Researcher: The target is the saposin B-type domain of the pig antimicrobial peptide NK-lysin: LGLICESCRKIIQKLEDMVGPQPNEDTVTQAASRVCDKMKILRGVCKKIMRTFLRRISKDILTGKKPQAICVDIKICKEKT

The starting nanobody, numbered sequentially along its chain, is: QVQLVESGGGLVQAGGSLRLSCAASGFSPGLYIDAWFRRAPGKEREFVAAIVDLIDKTYYTDSVKGRFTISRDHAKNTVSLQMNSLRPEDTAVYYCARVFVYGDPANPGDYEYWGQGTRVTVSA

A model of the two together, with the target as the first chain:
């Protein structure tokens, strides 16, 4: 199950790399439509995550959250205690 | 208000079949693990089967492999357990459970939502 959390972090990191330093709704949406095709064996997992959570992911990116925090927000990673 | 409701339990002779259903309602969009657990009289809850939303992977306890099949119907928002070749040892109350995909499919302590249970009795 840590593998699923790690996969989420990798996908979100790739998305943020594609969005760049000044994200907005349009750049996040454009990057999200393309990110999963870059994810080889994670393509299916990526598509499911984006289909389910894009709105929340976009909001979190716009507020500056990092991959771990985003993956906790969408319940793919557990909060650390 | 989230809810899991089991149905399909009953009395069946050994060798027979039964299909349990679990209807999920009120849940927000998410990626979940859905599972069946069972409790026989005098015993603790036992993992039976799980289906993991994110990777469409299924898990089964050894005693039911080849006899039970867990499946999901996205249109009806239900999870089903097809139970074939039933044995008296399968007699139990069967519970539907759900947790986010960060949970351990086989660990009852990880599951956050539970149904009320449906009774299955397999007579000799």
């Amino acid at each position: 199950l840590g593998l699923i959390c790690e996969s989420c972090r990798k996908i979100i990191q790739k998305l943020e790399d594609m969005v760049g330093p000044q994200p907005n709704e349009d750049t996040v949406t454009q990057a999200a439509s393309r990110v999963c095709d870059k994810m080889k064996i994670l393509r299916g997992v990526c598509k499911k995550i984006m289909r389910t959570f894009l709105r929340r992911i976009s909001k979190d990116i716009l507020t500056g959250k990092k991959p771990q925090a985003i993956c906790v927000d969408i319940k793919i990673c557990k909060e650390k205690t | 208000q989230v809810q899991l409701v089991e149905s399909g339990g009953g009395l069946v002779q050994a060798g027979g079949s039964l299909r349990l259903s679990c209807a999920a309602s009120g849940f927000s969009p998410g990626l979940y693990i859905d599972a069946w657990f069972r409790r026989a009289p005098g015993k603790e809850r036992e993992f039976v089967a799980a289906i993991v939303d994110l990777i469409d992977k299924t898990y089964y306890t050894d005693s039911v492999k080849g006899r039970f099949t867990i499946s999901r119907d996205h249109a009806k928002n239900t999870v089903s357990l097809q139970m074939n070749s039933l044995r008296p040892e399968d007699t139990a109350v069967y519970y539907c459970a759900r947790v986010f995909v960060y949970g351990d499919p086989a660990n009852p302590g990880d599951y956050e939502y539970w149904g009320q249970g449906t009774r299955v009795t397999v007579s000799a």

Modeller: Every structure and outcome here comes from prediction, and none is measured.

Researcher: The first round changes D to L at position 104, in the binder's CDR3, where the aspartate only grazes target L1. What happens?

Modeller: The design ranks about the same, so the starting sequence remains the baseline. The leucine finds no steady partner on the target, which suggests its added hydrophobic surface goes unused.

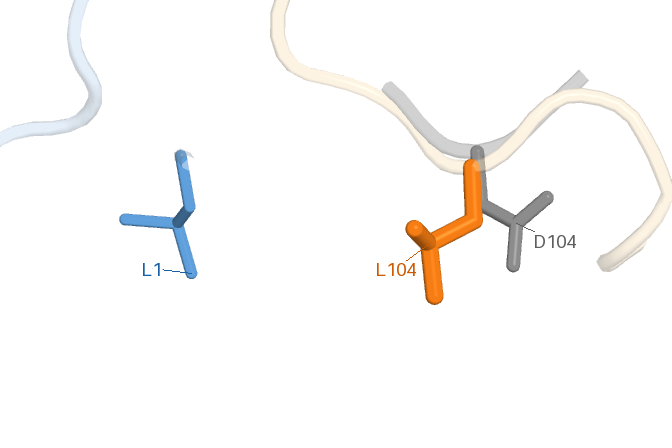
D to L at position 104 near target L1, with the old side chain gray, the new one orange and target residues blue. Throughout, dashed lines are the polar contacts of just the one model drawn; the text goes by what most predictions agree on, which may be fewer bonds.

Researcher: Binder F100, also in CDR3, rests against target K75. What about F to Y at position 100?

Modeller: The modelled interface improves slightly, and Y100 joins the baseline. Tyrosine keeps the K75 contact, while binder L31 gains one with target I49. The ring probably serves as before, and the contacts show no specific role for the hydroxyl.

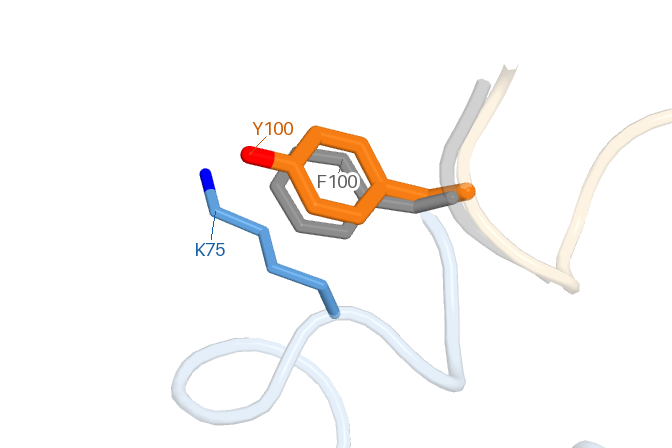
F to Y at position 100, beside target K75.

Researcher: Next come G to Y at position 30, Y to D at 100 and Y to W at 102. G30, in CDR1, brushes target T52 and F53, Y100 meets K75, and Y102 lies against K75, I76 and K78.

Modeller: This ranks far worse, and the baseline stands. The binder has no reliable placement, so there are no new contacts to read. Losing the ring at 100 or adding bulk at the other positions could be responsible.

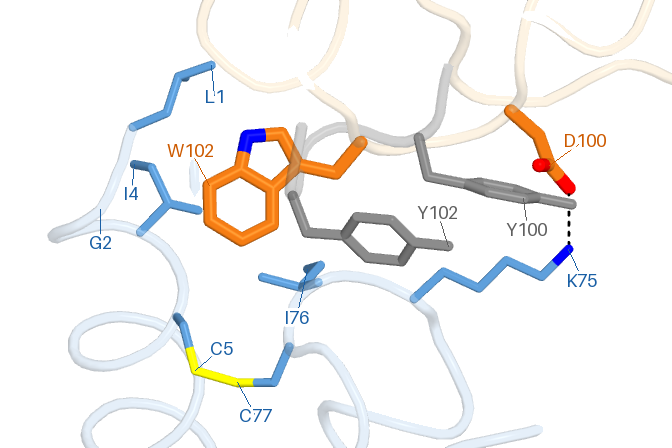
Y to W at position 102 and Y to D at 100, with target residues including L1, K75, I76 and C77.

Researcher: How about L to I at position 31, Y to A at 102 and G to S at 103? L31, in CDR1, touches target I49, T52 and F53, Y102 meets K75, I76 and K78, and G103 skims L1.

Modeller: The modelled interface deteriorates sharply, and none of these is kept. No dependable binding arrangement emerges. Alanine removes a broad ring from the target's loop, a plausible cost, but the other mutations may contribute.

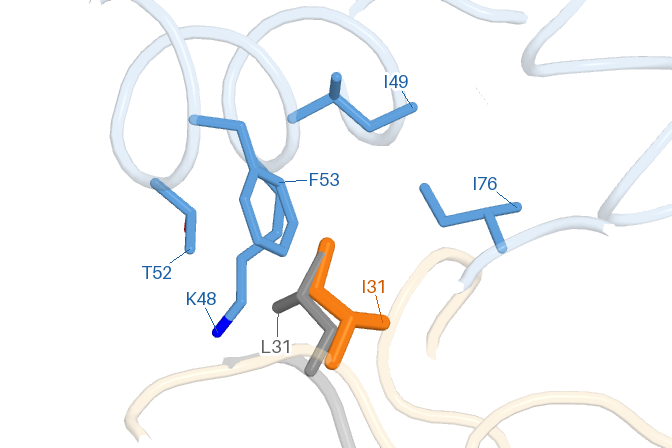
L to I at position 31, among target K48, I49, T52, F53 and I76.

Researcher: Take L to F at position 31, Y to K at 100 and Y to S at 102. The leucine contacts target I49, T52 and F53, both tyrosines meet K75, and Y102 also reaches I76 and K78.

Modeller: The combination ranks worse and is dropped. F31 adds target K48 and I76, K100 stays against K75, and S102 touches only C77. In the binder's CDR2, a backbone hydrogen bond to target K48 shifts from D53 to L54, which trades V45 for K48 and I76. Placing lysine beside lysine and shrinking residue 102 may outweigh the phenylalanine's wider reach.

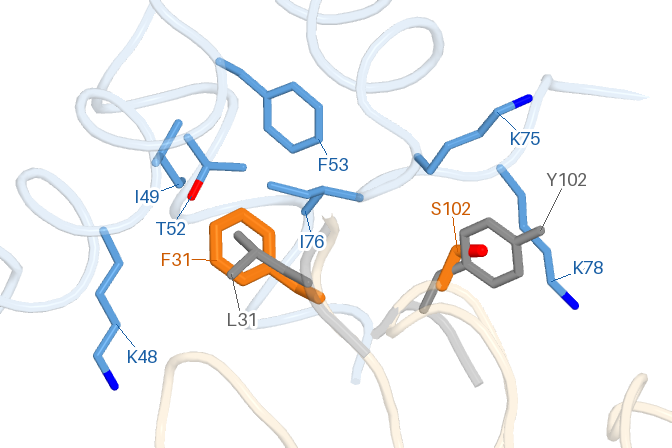
L to F at position 31 and Y to S at 102, with target residues including I49, F53, K75 and K78.

Researcher: In the baseline, binder D53 makes that backbone hydrogen bond to target K48. What does D to E at position 53 do?

Modeller: The ranking hardly moves, so the baseline keeps aspartate. Glutamate preserves both the bond and the negative charge, and its extra length seems to matter little.

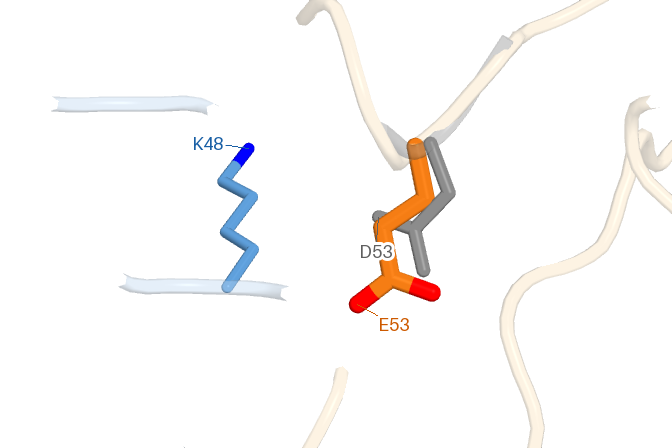
D to E at position 53, beside target K48.

Researcher: And P to I at position 105? This CDR3 proline sits against target L1.

Modeller: That ranks worse, and proline stays. Isoleucine makes only glancing contact with L1, and binder L31 loses target I49. The larger side chain may fit less well here and shift how the binder sits.

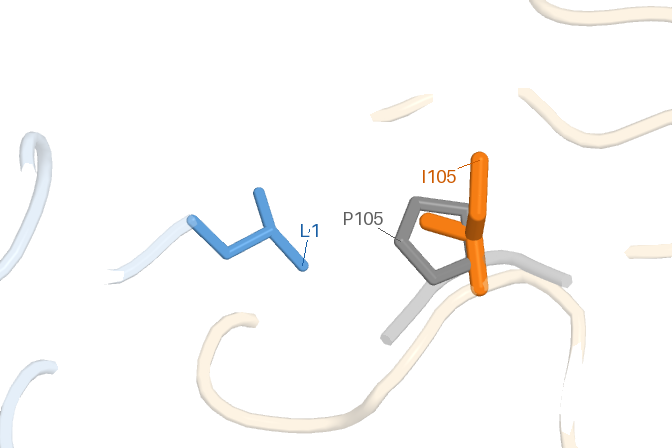
P to I at position 105, near target L1.

Researcher: Binder L54, in CDR2, nestles against the target's helical residues I4 and V45. What follows from L to Y at position 54?

Modeller: The modelled interface deteriorates, so leucine is retained. The binder's position becomes uncertain. A long, rigid ring with a polar tip may be hard to accommodate on this aliphatic patch.

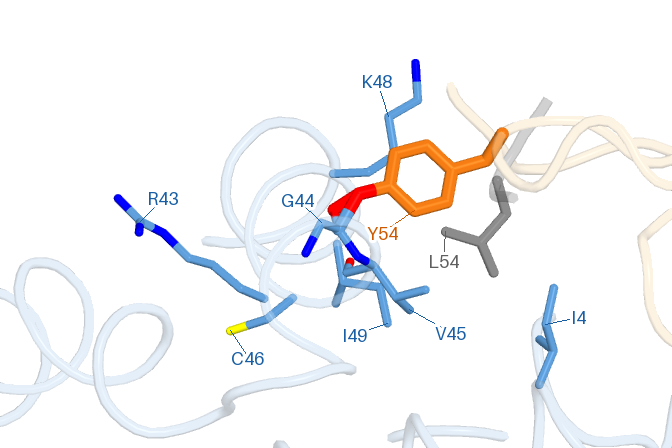
L to Y at position 54, with target residues including I4, V45, K48 and I49.

Researcher: Now consider L to F at position 31, V to P at 101 and Y to S at 102. L31 touches target I49, T52 and F53, V101 in CDR3 meets I76, and Y102 spans K75, I76 and K78.

Modeller: It probably ranks worse, and the baseline is unchanged. F31 adds target K48, P101 meets I4 instead of I76, and S102 holds only K78, while binder L54 picks up I76. The reduced coverage at 102 is a possible cause, though this round cannot separate the mutations.

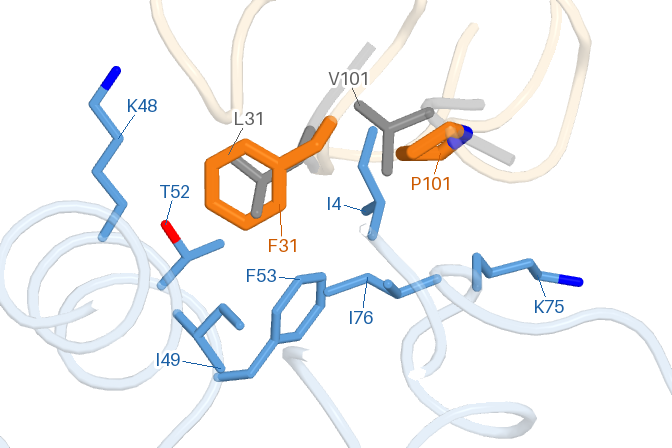
L to F at position 31 and V to P at 101, with target residues including I4, K48, F53 and I76.

Researcher: What about D to E at position 53, L to I at 54 and V to P at 101? D53 has its backbone hydrogen bond to target K48, L54 contacts I4 and V45, and V101 contacts I76.

Modeller: The modelled interface improves greatly, and all three enter the baseline. I54 keeps target I4 and V45 and adds I49 and I76. P101 holds I76, E53 only grazes K48, and binder L31 gains K48. Since E53 alone changed little, the gain likely involves isoleucine's branching fitting the hydrophobic patch, proline stiffening CDR3, or both.

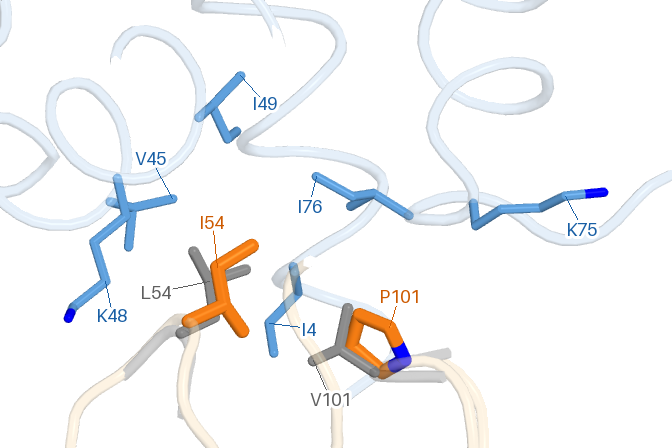
L to I at position 54 and V to P at 101, with target residues including I4, V45, I49 and I76.

Researcher: The next round has L to F at position 31, I to L at 54 and P to V at 101. L31 now meets target K48, I49, T52 and F53, I54 covers I4, V45, I49 and I76, and P101 touches I76.

Modeller: This ranks slightly better and becomes the baseline. F31 adds target I76, L54 lies against V45 and K48, and V101 touches I4 and I76. Binder I33 and V52 both gain target L1. With 54 and 101 restored, only F31 distinguishes this design from the earlier variant with D to E at 53, which made no headway. That points to a benefit from phenylalanine, plausibly because its ring bridges the target's helix and loop.

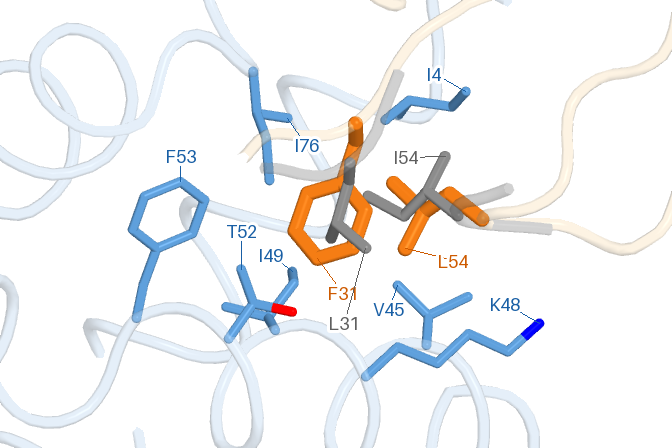
L to F at position 31 and I to L at 54, with target residues including V45, K48, I49, F53 and I76.

Researcher: How do F to N at position 31, L to W at 54 and Y to D at 100 fare? F31 contacts target K48, I49, T52, F53 and I76, L54 meets V45 and K48, and Y100 meets K75.

Modeller: Together they rank far worse and are discarded. The prediction cannot place the binder with confidence. Two aromatic rings give way to small polar groups, and tryptophan may crowd position 54, so any of these could contribute.

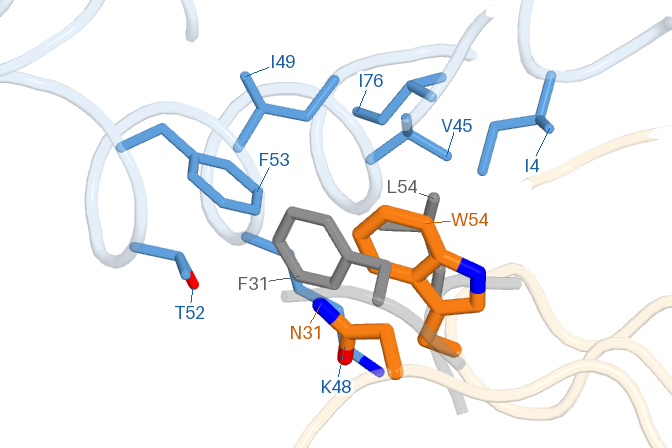
L to W at position 54 and F to N at 31, with target residues including I4, V45, I49 and F53.

Researcher: Binder P105 still rests on target L1. What about P to V at position 105?

Modeller: The modelled interface holds about level, and the baseline keeps proline. Valine maintains the L1 contact, so a compact hydrophobic side chain may suffice. Isoleucine appeared on a different baseline, which makes size only a tentative explanation for the contrast.

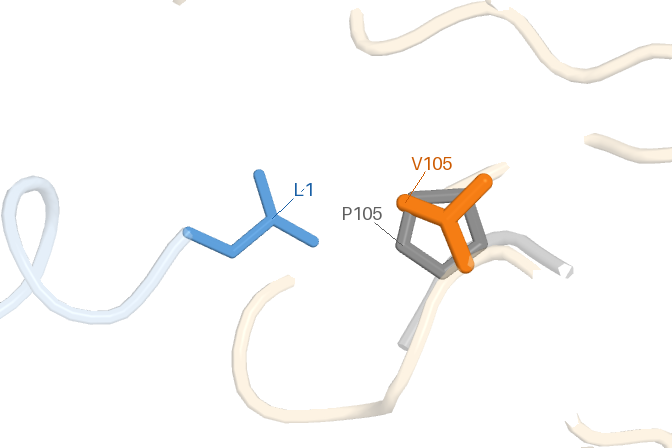
P to V at position 105, beside target L1.

Researcher: And Y to S at position 102 by itself? The tyrosine currently lies along target K75, C77 and K78.

Modeller: The design ranks worse, so tyrosine stays. Serine retains only K78, and binder I33 and V52 lose target L1. The ring apparently covers the loop and helps seat the rest of the binder. Its loss may also have masked the value of F31 in earlier combinations.

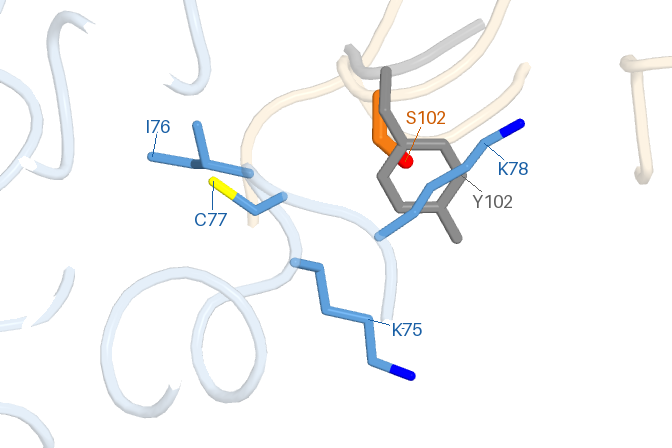
Y to S at position 102, with target K75, I76, C77 and K78.

Researcher: Which design is best overall?

Modeller: The one carrying L to F at position 31, D to E at 53 and F to Y at 100. It ranks far better than the start and has a confidently predicted interface. Its sequence is: QVQLVESGGGLVQAGGSLRLSCAASGFSPGFYIDAWFRRAPGKEREFVAAIVELIDKTYYTDSVKGRFTISRDHAKNTVSLQMNSLRPEDTAVYYCARVYVYGDPANPGDYEYWGQGTRVTVSA

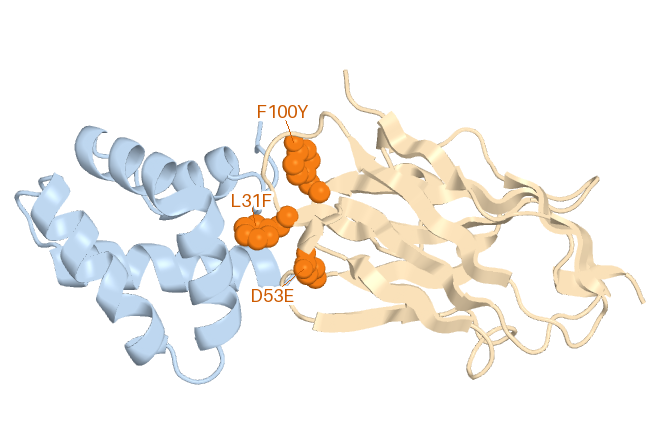
The whole final complex, with the target pale blue, the binder pale orange and side chains that differ from the start as orange spheres.

Researcher: What does this target want from a binder?

Modeller: The predictions favor hydrophobic coverage of its helices and aromatic rings along its K75 to K78 loop. On the binder, that means phenylalanine at 31 reaching from target I49 and F53 to I76, leucine or isoleucine at 54 against V45, and tyrosines at 100 and 102. Valine or proline at 101 can cover I76, depending on the accompanying residues, and proline or valine at 105 suits target L1. Target K48 takes a backbone hydrogen bond from binder position 53, where either acidic residue serves, and a salt bridge from binder D56.

The predictions disfavor large aromatics at 54, serine at 102 and isoleucine at 105. Charged residues at 100 and asparagine at 31 also look unpromising, though they appear only alongside other mutations.